The starting design is a 67-residue minibinder that lays two helices, and the loop between them, against a helical face of its target, a YlbF family regulator from Eubacteriales.

Target sequence: MDAIQAVRELGKAIQEDERYIEYAKAKKANDEDTELQNLIGEFNLIRQNAAMEYNKPEEEQDKEKLQKLNADMQEAYEKVMTNENMALFTVTKQGMDDLMNQVNTVLTLTLQGADPMTCPTTQSSGCTGSCATCGGCG

Starting binder sequence: SREEAAEVARMLEMLLGAHERLGMDAAELAVIWRFQRDRAREIGDPELIRLAEEVGREIERIARAAQ

Structure prediction before any mutation:
Amino acid sequence: MDAIQAVRELGKAIQEDERYIEYAKAKKANDEDTELQNLIGEFNLIRQNAAMEYNKPEEEQDKEKLQKLNADMQEAYEKVMTNENMALFTVTKQGMDDLMNQVNTVLTLTLQGADPMTCPTTQSSGCTGSCATCGGCG
Amino acid sequence: SREEAAEVARMLEMLLGAHERLGMDAAELAVIWRFQRDRAREIGDPELIRLAEEVGREIERIARAAQ
């Protein structure tokens, strides 16, 4: 089995992992939440208006308008972030990111000469020594 | 003021998550970031300045990943 064929098998394994399954459900719920998507749209409109004002020459900028747009942007962002589907998406995204970090750790260590069958799936900031032996990080 | 510093901090923290949560690209983030970075420097709060630098590094990472 060549490396690309193995990557396709990895893709299947990822899709069967509970972390991917929960992330995919949460992403779908997030994308289909019309109230949430409207809130994101409102945030983006405020952001674009602030960007237009900021991009003007400083002497033409309306500082009071910018301060209000920044406050409105923060308020709109908080509404987005307190939405239940966004909160679920954020949590499951962390699980999916953890899965991908484990995959990337094995691949990175493999390129450094580690045995992919026995190397660790996580690296901590406390890892010392050669990268090939970071599989035993300690 | 302390209220201004809190506002800048919240804006900078928003920018750290906005690519993944809201789909903002590096150019969009940079426009807001430059404004808040300049505000952090005017206030002179070392924690705000470090946060602004962290956001700048994250924006650069996003830009390189998009190339």

Every structure and binding effect described here is computed, not measured.

On the binder's first helix, M11, M14, R21 and L22 cover a largely hydrophobic surface that includes target F43, M73, Y77 and M81. The second helix places I32 against target R47 and M73, and F35 against target Y54 and L66. Salt bridges join binder E20 to target K93 and binder E28 to target R47. Each variant is made from, and compared with, the best design so far, called the incumbent.

The first variant, R10K+V31P, alters an arginine that grazes target Q74 and E78 and a second-helix valine that rests on target A51. Predicted affinity rises, and both edits are carried forward. The lysine settles against target Q74, and the proline and binder I32 both meet target Y54, although binder E7 loses a backbone hydrogen bond to target Q74. Better seating around the tyrosine may contribute, but this comparison cannot separate the edits.

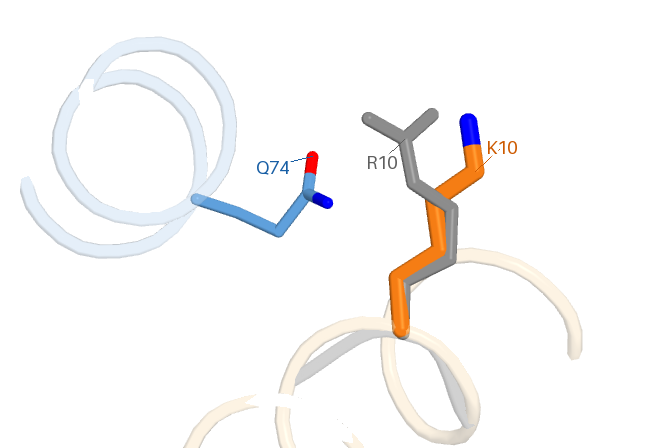
R10K beside target Q74, with the old side chain in gray, the new one in orange and target residues in blue. Throughout, dashed lines are the polar contacts of just the one model drawn; the description keeps to bonds found in a majority of the models.

M14L replaces a first-helix methionine lying against target M73 and Y77. The predicted effect is negative. Leucine keeps those partners and adds target F43 and Q74, so lost contact is not the explanation. A flexible, unbranched chain may simply fit this surface better.

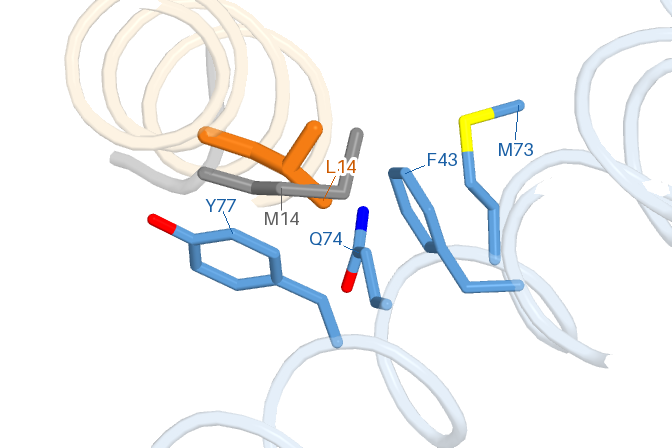
M14L among target F43, M73, Q74 and Y77.

On the second helix, F35L removes a ring that touches target Y54, L66 and Q67. The edit is predicted to weaken binding greatly. Leucine reaches only the tyrosine, and giving up the other partners without forming a hydrogen bond in exchange may be what costs this design.

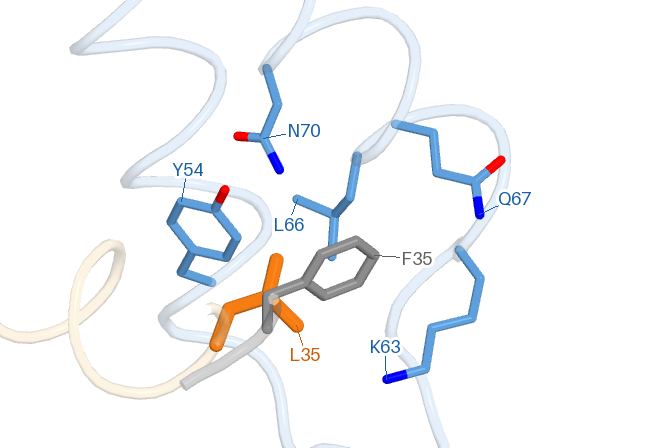
F35L with target Y54, L66 and Q67.

I32F enlarges a second-helix residue that sits against target Y54 and M73. This variant is expected to be a weaker binder. The ring additionally reaches target R47 and A50, while binder L22 parts from target M81, which suggests that bulk here disturbs packing elsewhere.

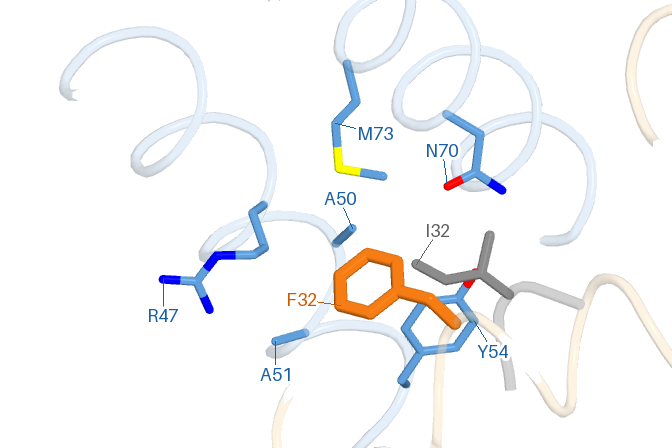
I32F near target R47, A50, Y54 and M73.

L22Q+F35D makes two hydrophobic positions polar. The leucine ends the first helix against target F43, Y77 and M81, with a backbone hydrogen bond to target R47, and the phenylalanine spans target Y54, L66 and Q67. Predicted affinity falls sharply. The binder shifts, the glutamine only skims the surface, and the aspartate hydrogen-bonds to target Y54. Reduced hydrophobic burial is a plausible cause, though neither edit is isolated.

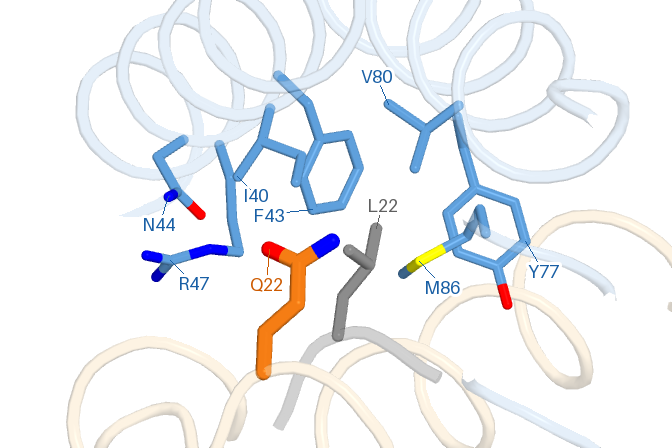
L22Q with target I40, F43, N44 and V80.

M11Q changes a first-helix methionine in contact with target N70 and Q74. It is predicted to stabilize the complex and joins the incumbent. Glutamine stays against target N70 and hydrogen-bonds to its backbone, while binder G23 gains a backbone hydrogen bond to target R47. The amide probably suits this polar patch because it can donate a hydrogen bond, which methionine's side chain cannot.

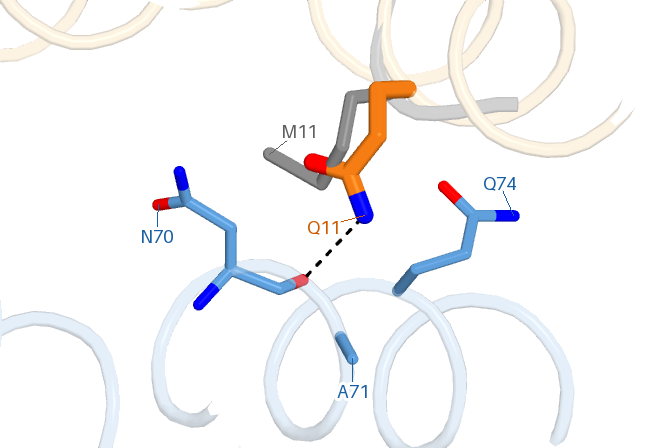
M11Q beside target N70, A71 and Q74.

Q11I+M24D replaces that glutamine at target N70, together with a loop methionine that leans on target F43 and R47. The predicted effect is strongly negative. Isoleucine touches target N70 without bonding to it, and the aspartate finds no lasting partner. The binder moves, bringing its E20 and R21 toward target Y23, K27 and N30. Either the missing hydrogen bond or the lost loop packing could be responsible.

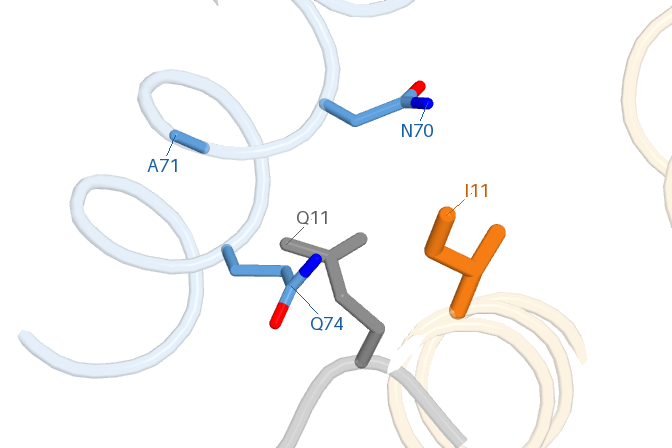
Q11I beside target N70, A71 and Q74.

K10Y puts an aromatic ring in place of the first-helix lysine that lies along target Q74. Predicted affinity falls steeply. Tyrosine contacts target Q74, Y77 and E78, a wider footprint that does not explain the result.

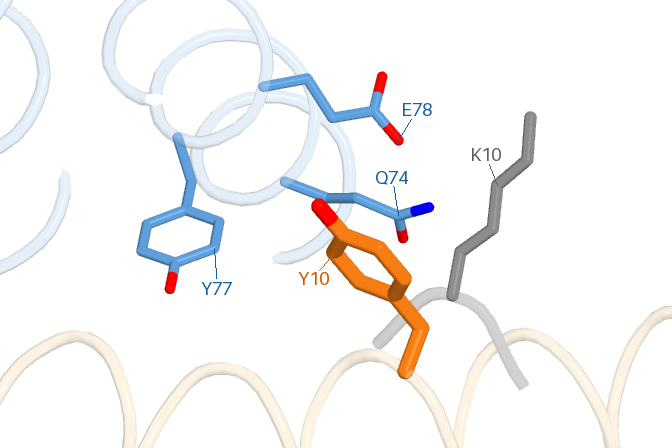
K10Y with target Q74, Y77 and E78.

E20G deletes a first-helix side chain that pairs with target K93 but also lies near the like charge of target D97. Predicted binding is essentially unchanged, and the incumbent stays. Glycine makes no persistent contact, so the lost attraction and the relieved repulsion may roughly cancel.

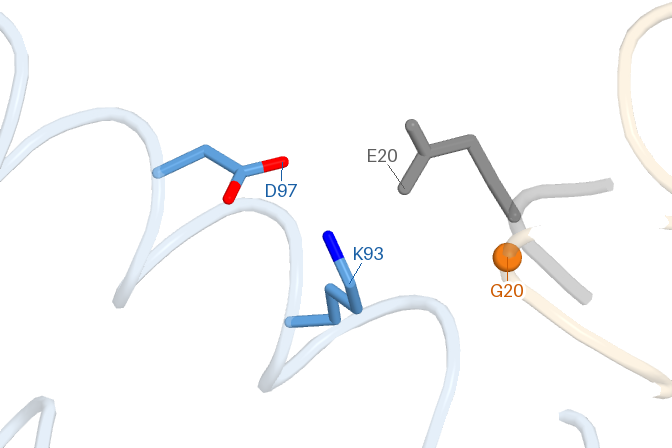
E20G near target K93 and D97.

P31V restores the starting valine where proline touches target Y54. The reversion is predicted to destabilize the complex. Valine touches the same tyrosine, so proline's advantage may lie in how it shapes the backbone of the second helix. Tested alone, the proline thus earns credit of its own.

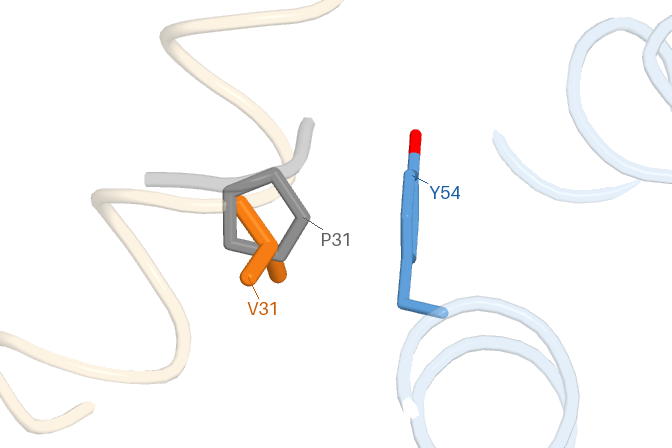
P31V against target Y54.

E28R reverses the charge of the second-helix glutamate that forms a salt bridge with target R47. The variant is expected to be a much weaker binder. It cannot be placed reliably on the target, so its contacts are unknown, but repulsion between the two arginines is a likely cause.

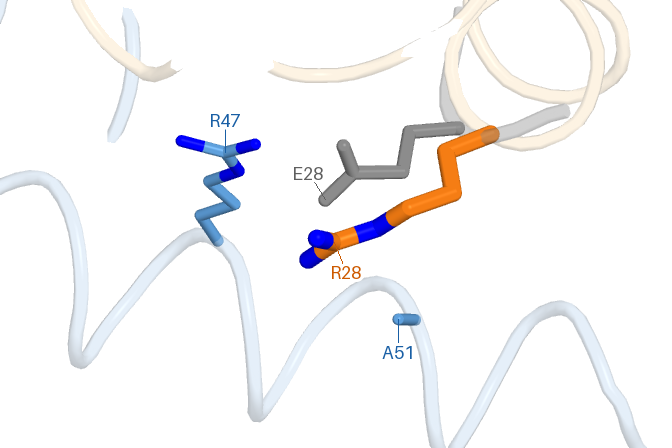
E28R overlaid on the incumbent's pose, near target R47 and A51.

E7Q+I32L neutralizes a first-helix glutamate that only brushes target A71 and reshapes the side chain resting on target Y54 and M73. The pair is predicted to weaken binding. The glutamine has no stable partner and the leucine keeps isoleucine's, but binder L22 and G23 lose their backbone hydrogen bonds to target R47. That indirect loss may matter, though it cannot be assigned to either edit.

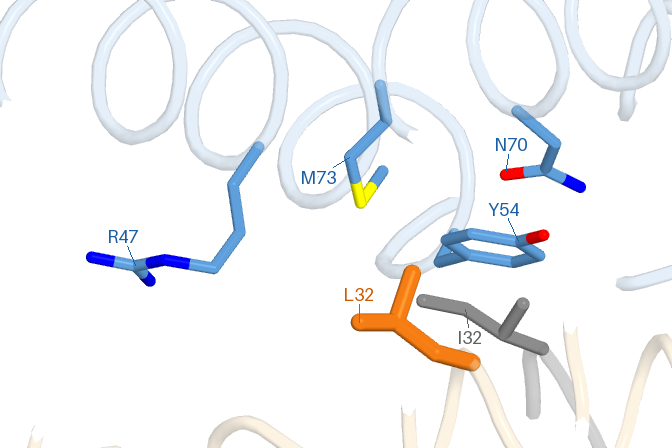
I32L among target R47, Y54, N70 and M73.

R21A+L22S shrinks two neighbors at the end of the first helix. The arginine hydrogen-bonds to target Y77 and touches target M81, while the leucine nestles among target I40, F43, Y77, V80 and M81. The predicted effect is roughly neutral, and neither edit is kept. Alanine lies against target Y77 and M81, and serine retains target F43 and the backbone bond to target R47. Small residues may be tolerated while that bond holds, or one edit may offset the other.

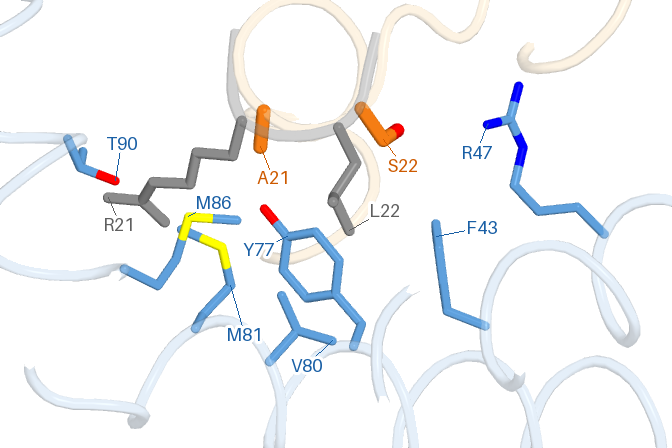
R21A+L22S with target F43, R47, Y77 and M81.

L22H places a polar ring at the same leucine's site, among target I40, F43, Y77, V80 and M81. It is predicted to destabilize the complex severely. The binder adopts a different pose, with histidine hydrogen-bonded to target E42 and touching target I46. Taken with the glutamine and serine variants, this suggests that the hydrophobic site accepts a larger polar group less readily than a small one.

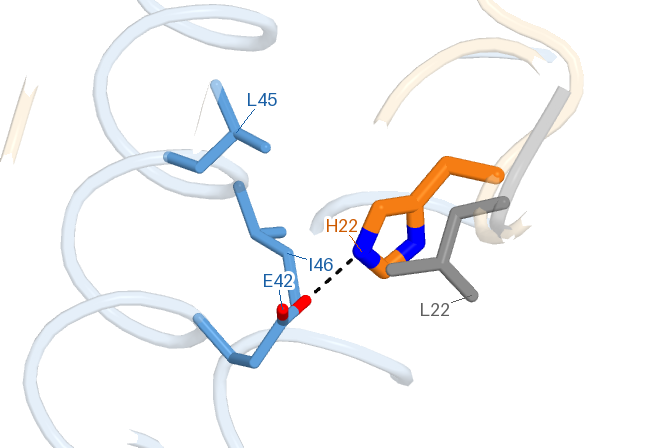
L22H with target E42, L45 and I46, the old binder overlaid on the new pose.

R21F exchanges the arginine at target Y77 and M81 for an aromatic residue. The edit is predicted to strengthen binding and enters the incumbent. Phenylalanine gives up the hydrogen bond but fits against target M81, F89, T90 and K93, while binder K10 leaves target Q74. The ring probably buries more nonpolar surface, and removing a positive charge near the target's lysine may also help.

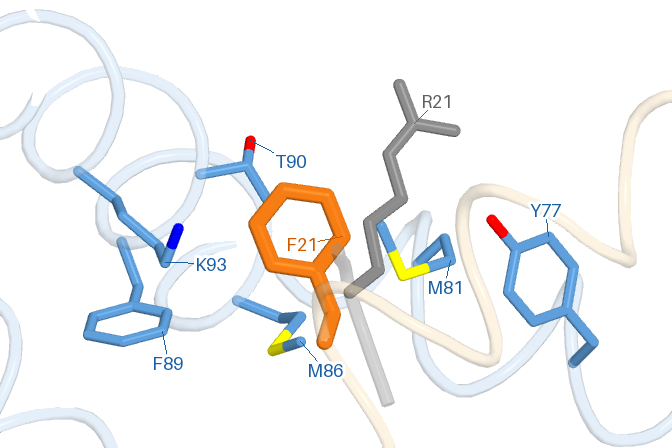
R21F among target M81, F89, T90 and K93.

D25N+F35D neutralizes a loop aspartate at the fringe of target R47 and replaces the ring lying on target Y54, L66 and Q67. Predicted affinity stays about level, so the incumbent is retained. The asparagine remains peripheral, the new aspartate touches and hydrogen-bonds to target Y54, and binder E28 gains packing against target R47. The hydrogen bond, unavailable to leucine, may make up for the missing ring, or D25N may compensate. The result also points to L22Q as the liability in L22Q+F35D, although the backgrounds differ.

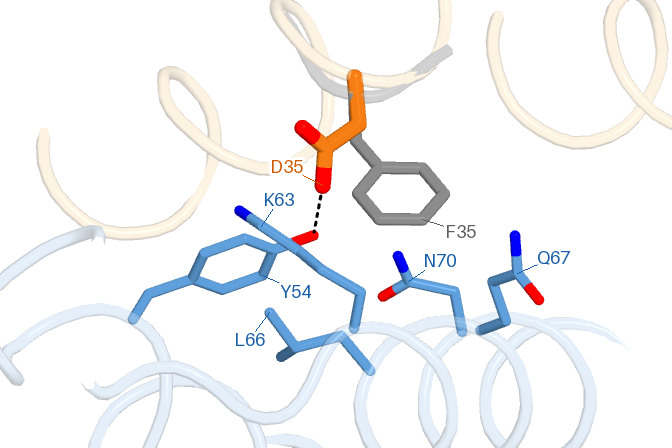
F35D with target Y54, L66 and Q67.

The best design overall carries R10K+M11Q+R21F+V31P. Its interface is modelled with confidence, and it is expected to be a much stronger binder than the starting design.

Final binder sequence: SREEAAEVAKQLEMLLGAHEFLGMDAAELAPIWRFQRDRAREIGDPELIRLAEEVGREIERIARAAQ

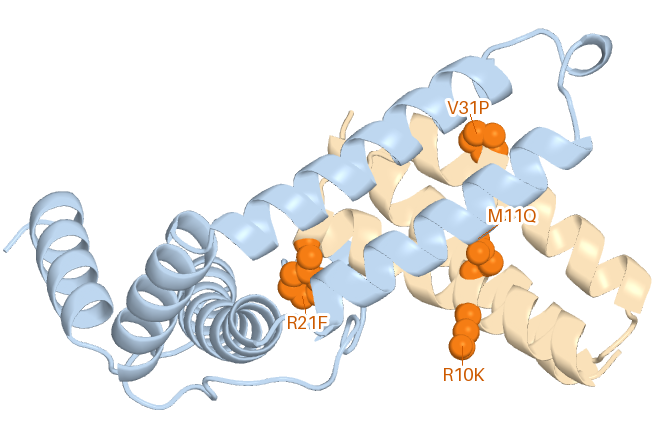
The final complex, with the target in pale blue, the binder in pale orange and side chains that differ from the start as orange spheres.

Against this target, the predictions favor a hydrophobic center with well-placed polar bonds around it. On the binder's first helix, that means glutamine at 11 for the backbone of target N70, methionine at 14 over target M73 and Y77, phenylalanine at 21 against target M81 and F89, and leucine at 22 in the patch around target F43. Target R47 is best met by backbone hydrogen bonds from binder positions 22 and 23 and an acidic side chain at 28, with binder M24 alongside. Around target Y54, the favored binder residues are proline at 31, isoleucine at 32 and phenylalanine at 35, although aspartate at 35 is tolerated together with D25N. The salt bridge from binder E20 appears dispensable.

The predictions disfavor a positive charge at binder position 28, larger polar residues at 22, tyrosine at 10, leucine at 14 or 35, phenylalanine at 32, and the pairs Q11I+M24D and E7Q+I32L. Several of these substitutions touch more of the target than the residues they replace, so matching shape and chemistry appears to matter more than adding contact.